User: The target is a PLD phosphodiesterase domain-containing protein from the Microgenomates group.

Target sequence: MYKSDLFDEKTFYKAFLADLGASQTEVIIESPFVTSKRMKTLWPSLRGLIQRGVKAYIVTRDPQDHTERYEEQSEAEIQALEATGIQVWLCRGNHHRKLAIIDREILWEGSLNILSQMKSREIMRRLEGGGFAEDLFHFLRYKKYL

Starting minibinder: GDAAIDRAREESRRSLLEYLRAERPDIKVELFEDDGRHFVAVSFRDRDGNRIRYYSEFTGRPGKFRLEPSSDEELPLDELKERLAELVRKF

Structure prediction before any mutation:
Amino acid sequence: MYKSDLFDEKTFYKAFLADLGASQTEVIIESPFVTSKRMKTLWPSLRGLIQRGVKAYIVTRDPQDHTERYEEQSEAEIQALEATGIQVWLCRGNHHRKLAIIDREILWEGSLNILSQMKSREIMRRLEGGGFAEDLFHFLRYKKYL
Amino acid sequence: GDAAIDRAREESRRSLLEYLRAERPDIKVELFEDDGRHFVAVSFRDRDGNRIRYYSEFTGRPGKFRLEPSSDEELPLDELKERLAELVRKF
């Protein structure tokens, strides 16, 4: 069976950070943007993944496809992520997915830009079990990350 | 910061570039520094144009590297070359 729960911009990060803290093997995060302000709050959890030996992957838009302000900021955060030991994949074009796959057991998906959200109204769905995370992993062909 | 150490890092960068471009002609190999730590980054584009980038770390011991930042394993340059080539071949 599976469990499905809904979250908004006010409730997502507490639950997401809890899931990161409980992760054991791998975390994949897709977000079209990466900003310094949001990343400041995520860094302790992301460093914690690496310290525990959890493999971490981030898929995001190539900074060259952003506005000038976002380009400079995103490149700096991407370099910091890579130096920490997180693998970052930079996509060209209109890459807009917002999702996270945790231990191929938990799937987060919805409208929220996980690595850049600030004030927008958003909805995120958390799916635990039911094969949903594994299905999306294979549909998006994430195998090349392993 | 010693100039001899900087030259050694550049020699490692060039050696990695020469080795890896046999796998992919578009390989870029760049040096980075962050908070006193030194890295060599290998990057290329897959068939869809997406950038794939692997950071390896200079350990401070001559000719010794970590394949991944903060890893416990130390590798000589020749083994680093082979391990990175294997990763590049996935794409």

All structures and outcomes here are computed predictions, untested by experiment.

The first mutant is R53→N. Binder R53 forms salt bridges with target E75 and E82, and its backbone hydrogen-bonds to target Q87. Determine whether binding rises.

Advisor: No, predicted binding falls, and no reliable binding position emerges. Short, neutral asparagine probably cannot replace a positive charge beside these acidic residues.

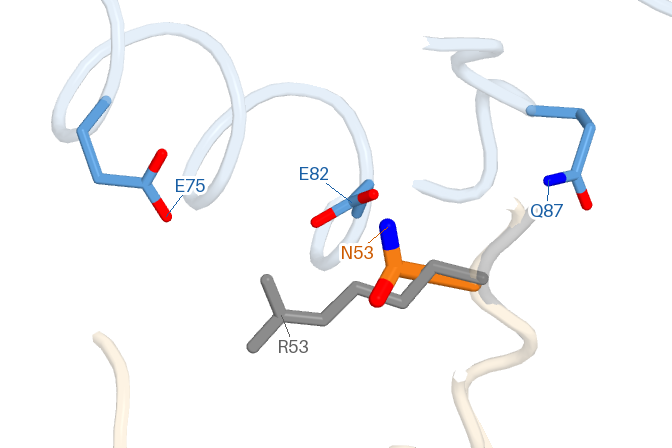
R53→N overlaid on the earlier pose near target E75, E82 and Q87, with the old side chain gray, the new one orange and target residues blue. Each close-up shows one of several predicted models, with close polar atoms joined by dashes; the description keeps to bonds found in a majority of the models.

User: Is R53→E, at the same salt-bridging position, an improvement?

Advisor: No, a predicted step backward, again without a dependable pose. The target's glutamates likely repel another negative charge.

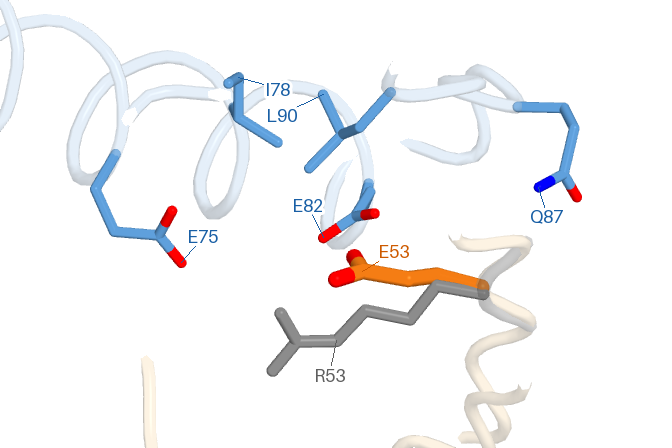
R53→E overlaid on the earlier pose near target E75, E82 and Q87.

User: Binder F32, on the first strand, grazes target Q79. Should I expect F32→E to boost binding?

Advisor: No, expect a decline. The binder's placement becomes uncertain, perhaps because a negative charge suits this acidic target helix poorly.

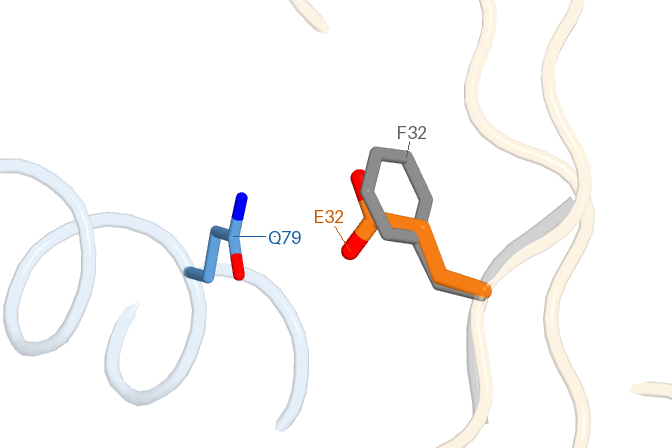
F32→E overlaid on the earlier pose near target Q79.

User: Binder loop residue P69 rests against target A83 and G85. Determine whether binding rises after P69→W.

Advisor: No, it is predicted to fall, with no convincing docked arrangement. Tryptophan may be too bulky here, or the loop may need proline's rigidity.

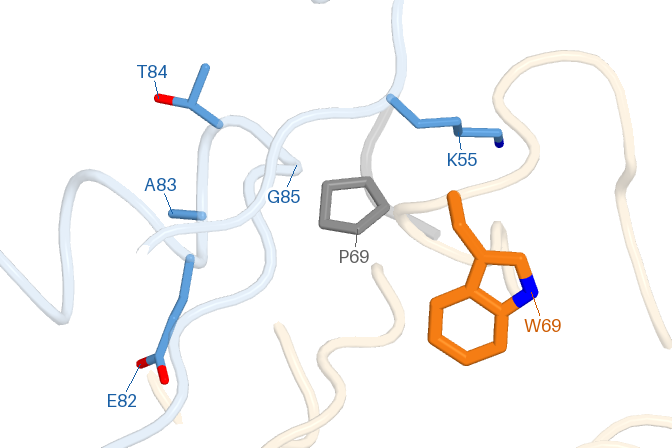
P69→W overlaid on the earlier pose near target K55, A83 and G85.

User: Binder Y55, on the third strand, lies against target E82 and A83. Does Y55→V improve on the start?

Advisor: Yes, a large predicted improvement, and this becomes the working design. Valine still touches target E82. Binder R37 gains a hydrogen bond to target A83's backbone, and binder R51 a salt bridge with target D62. Binder R45 escapes the like charge of target R92, though binder R53 loses its bridge to target E75. A smaller, strand-favoring side chain may let the sheet settle better against the target.

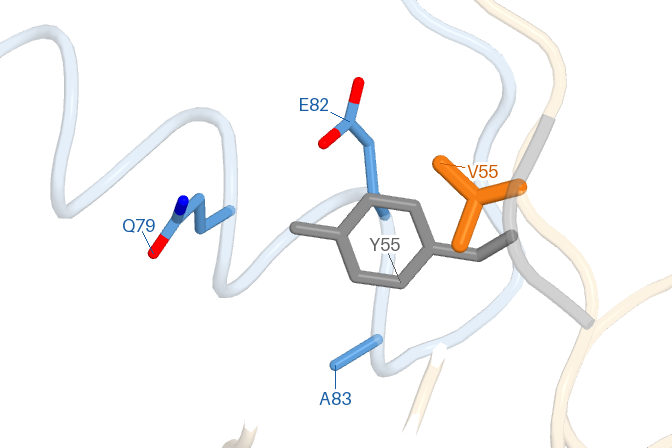
Y55→V beside target Q79, E82 and A83.

User: Binder D46, on the second strand, lightly contacts target K144 and Y145. Should I expect a boost from D46→L?

Advisor: No, expect a steep decline, with no trustworthy pose. Such light contacts hardly explain it, though aspartate may supply useful polar interactions or support the adjoining turn.

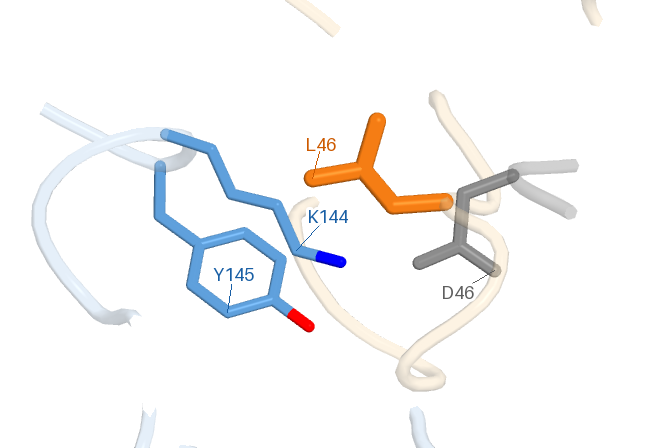
D46→L overlaid on the earlier pose near target K144 and Y145.

User: Binder F39, also on the second strand, presses on target A83. Determine whether binding rises after F39→S.

Advisor: No, predicted binding falls sharply. Serine makes no lasting contact and the binder shifts, separating its F32 from target Q79 and its V55 from target E82. Binder R51 gains a bridge to target E82, but binder R45 again nears target R92. The ring probably helps seat the whole sheet.

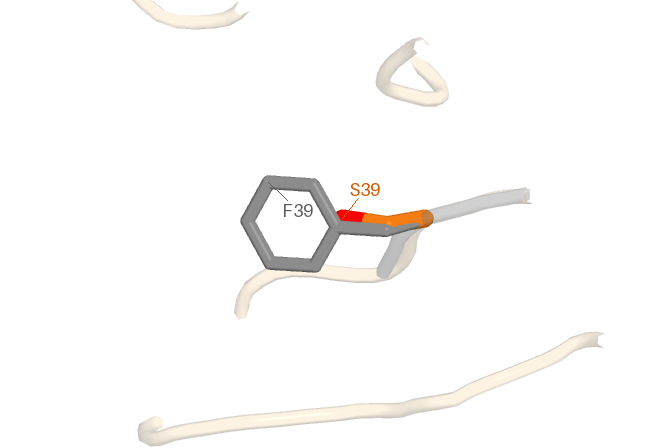
F39→S, with the earlier binder overlaid on the new pose.

User: Binder F32 now sits against target Q79. Is F32→Q an improvement on the working design?

Advisor: No, the two are predicted to be roughly equal, so F32 stays. Glutamine keeps the contact, and the backbone of binder E33 adds a hydrogen bond to target Q79. An aromatic ring seems dispensable here.

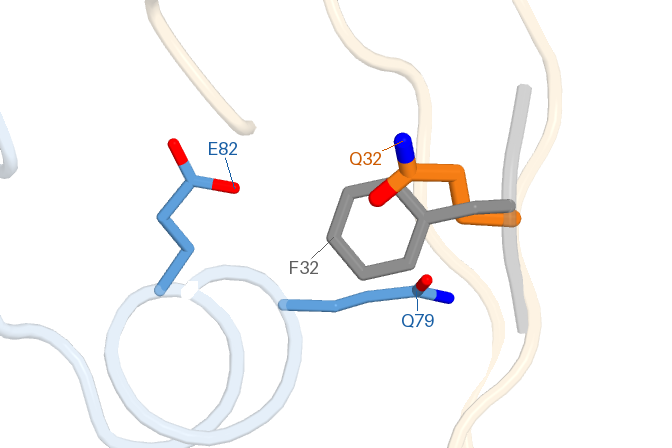
F32→Q beside target Q79 and E82.

User: Binder loop residue E68 forms a salt bridge with target K55. Should I expect E68→S to boost binding?

Advisor: Yes, a boost is predicted, and the replacement joins the working design. Serine gives up the bridge and only brushes target G85, so the contacts do not explain the gain. A small residue may simply suit this loop.

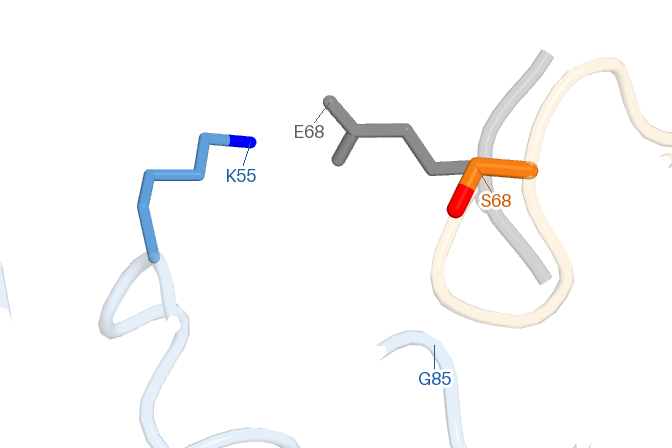
E68→S beside target K55 and G85.

User: Determine whether binding rises after F39→V, which replaces the ring lying on target A83.

Advisor: No, it falls steeply in the prediction. Valine still reaches target A83, but binder R37 loses its hydrogen bond there, and binder P69 moves from target A83 and G85 to target K55. A small hydrophobic group apparently cannot hold the neighboring contacts in place.

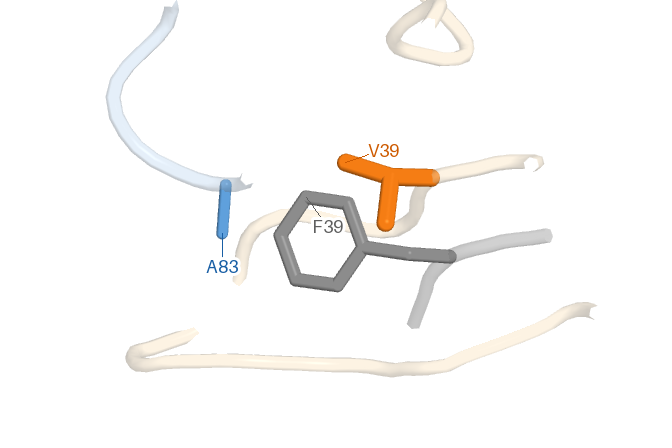
F39→V beside target A83.

User: Binder R37, on the second strand, hydrogen-bonds to target A83's backbone. Is R37→E an improvement?

Advisor: No, a large predicted step backward. Glutamate finds no stable contact, and new hydrogen bonds from binder S70 and K90 to the target backbone do not compensate. Target A83 lies near a helix end, where exposed carbonyls probably disfavor a negative charge.

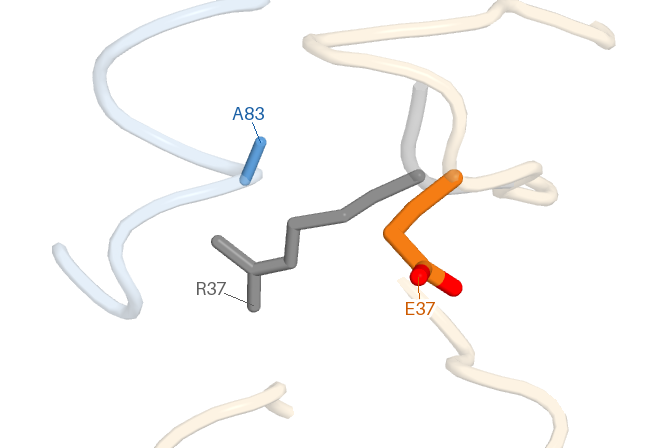
R37→E beside target A83.

User: Should I expect a boost from F39→I, another replacement for the ring against target A83?

Advisor: No, expect a severe decline. Isoleucine keeps that contact, but binder P69 leaves target A83 and G85 for target K55, Y57 and Q87. Together, the three mutants suggest that phenylalanine's size and flat shape matter beyond hydrophobicity.

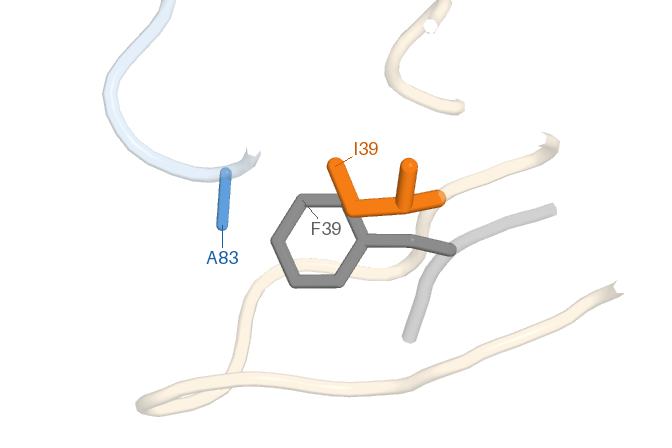
F39→I beside target A83.

User: Binder S68 just brushes target G85. Determine whether binding rises after S68→Y.

Advisor: No, modelled binding falls. Tyrosine settles on target G85, but binder P69 loses its hold on target A83 and G85, and binder R51 loses contact with target Q64. The ring may crowd out the neighboring proline.

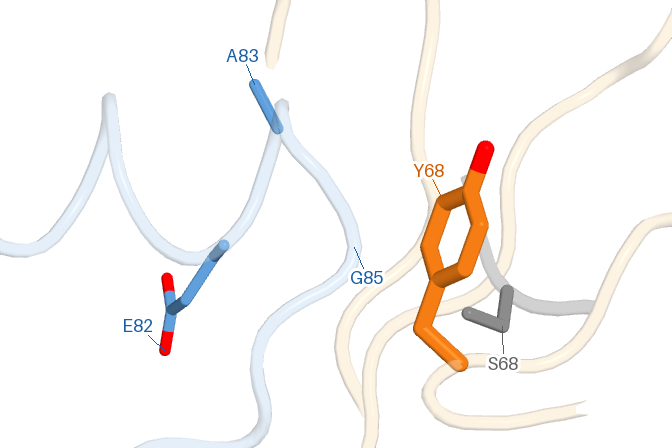
S68→Y beside target E82, A83 and G85.

User: Binder P69 still rests on target A83 and G85 in the working design. Is P69→R an improvement?

Advisor: No, a predicted step backward. Arginine trades that packing for a hydrogen bond to target L146's backbone. As with tryptophan, a large side chain seems a poor substitute for compact proline.

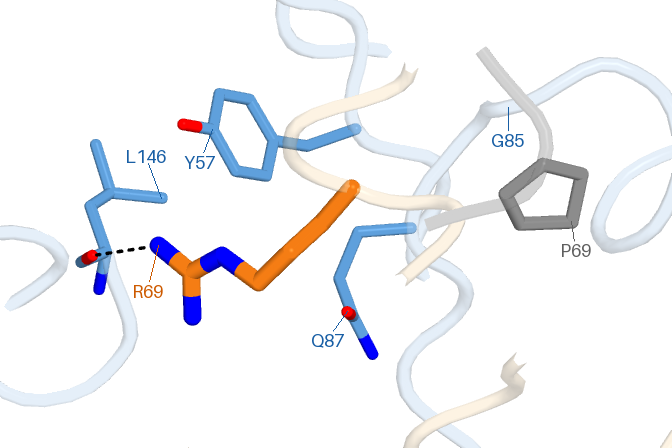
P69→R near target Y57, G85, Q87 and L146, with the earlier binder overlaid on the new pose.

User: Should I expect F32→Y, at the contact with target Q79, to boost binding?

Advisor: No, expect a decline. Tyrosine keeps the contact, while binder R51 loses its packing against target Q64. Since glutamine is tolerated, polarity alone is an unlikely cause, and the reason remains unclear.

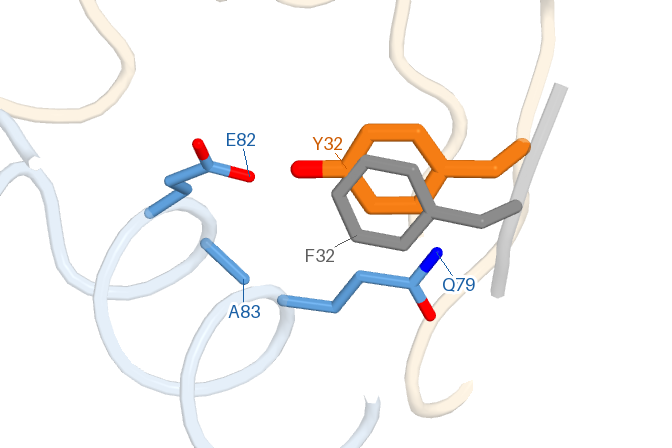
F32→Y beside target Q79, E82 and A83.

User: Binder I52, on the third strand, leans on target W89. Determine whether binding rises after I52→L.

Advisor: No, predicted binding stays flat, and I52 is kept. Leucine meets target Y145 instead, plausibly exchanging one aromatic partner for a comparable one.

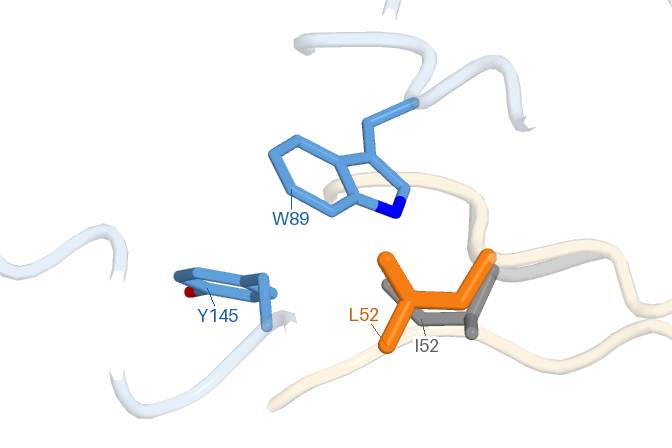
I52→L beside target W89 and Y145.

User: Binder D34, on the first strand, contacts target A83. Is D34→V an improvement?

Advisor: Yes, a predicted improvement, and it enters the working design. Valine touches both Q79 and A83 on the target helix. It probably helps by extending the packing and removing a charge from beside alanine's methyl group.

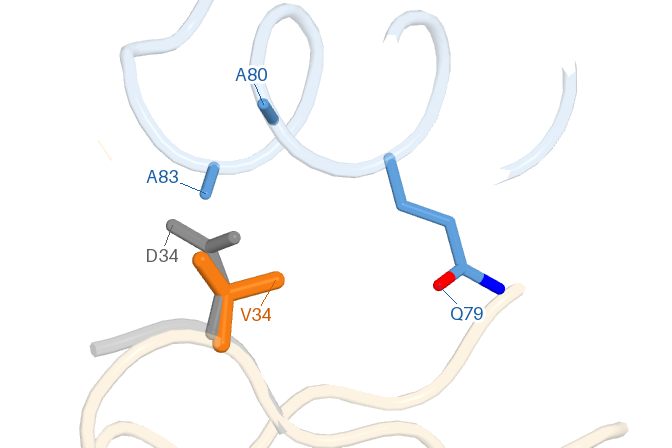
D34→V beside target Q79, A80 and A83.

User: Binder R53 now has a salt bridge with target E82 and a backbone hydrogen bond to target Q87. Should I expect a boost from R53→K?

Advisor: No, expect no real change, so R53 stays. Lysine lies against target E82 and keeps the bridge, though not the hydrogen bond. Set beside asparagine and glutamate, this suggests that a long, positive side chain is what counts.

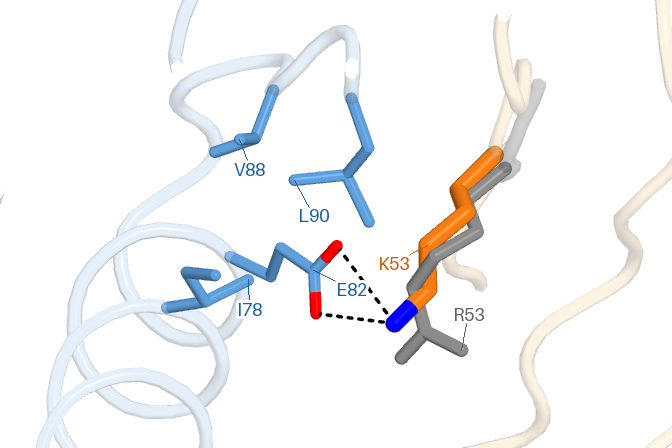
R53→K beside target I78, E82, V88 and L90.

User: Determine whether binding rises after R37→H, which replaces the arginine bonded to target A83's backbone.

Advisor: No, it stays flat in the prediction, and R37 remains. Histidine has no persistent target contact, so that hydrogen bond appears dispensable. The loss with glutamate therefore more likely reflects its negative charge.

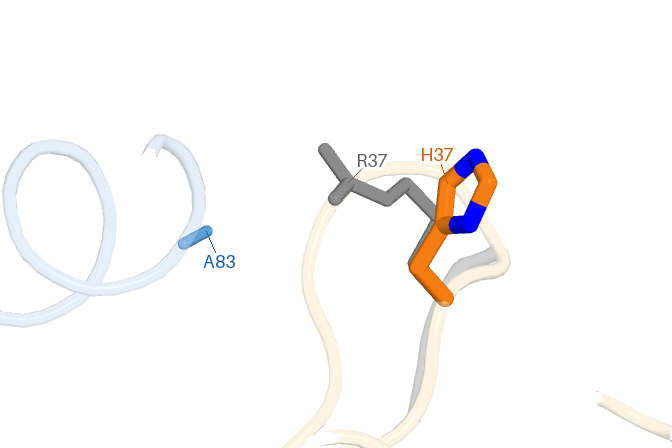
R37→H beside target A83.

User: Which design ranks best overall?

Advisor: The one carrying D34→V + Y55→V + E68→S, which is predicted to bind far better than the start.

Its sequence: GDAAIDRAREESRRSLLEYLRAERPDIKVELFEVDGRHFVAVSFRDRDGNRIRYVSEFTGRPGKFRLSPSSDEELPLDELKERLAELVRKF

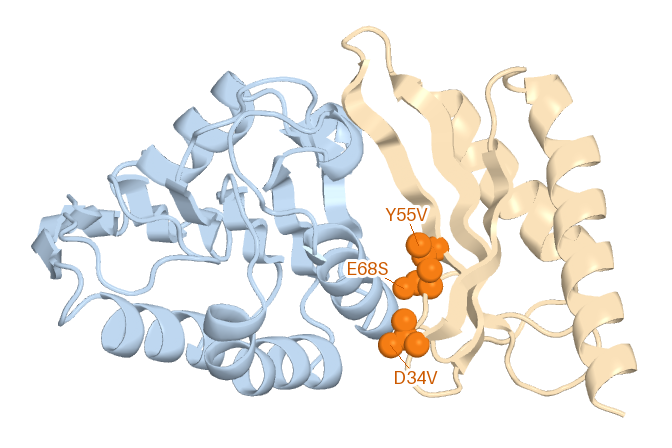
The whole final complex, with the target pale blue, the binder pale orange and the side chains that differ from the start as orange spheres.

User: What does this target want from a binder?

Advisor: The predictions favor a sheet that meets the target strand around L90 and covers the helix bearing target Q79, E82 and A83. Against that helix, they favor phenylalanine at binder position 39 and compact valines at 34 and 55. Position 32 accepts phenylalanine or glutamine, and 52, on the third strand, isoleucine or leucine.

They also favor arginine or lysine at binder position 53, facing target E82, and aspartate at 46, which hydrogen-bonds to target Y145 in the final model. Binder R51 pairs its backbone with target L90 and bridges to target D62 and E75, although no mutant tests it. The binder's loop does best with a small serine at 68 and proline at 69.

The predictions disfavor acidic residues at binder positions 32, 34, 37, 53 and 68, smaller side chains at 39, leucine at 46, asparagine at 53, tyrosine at 32 or 55, and bulk at 68 or 69.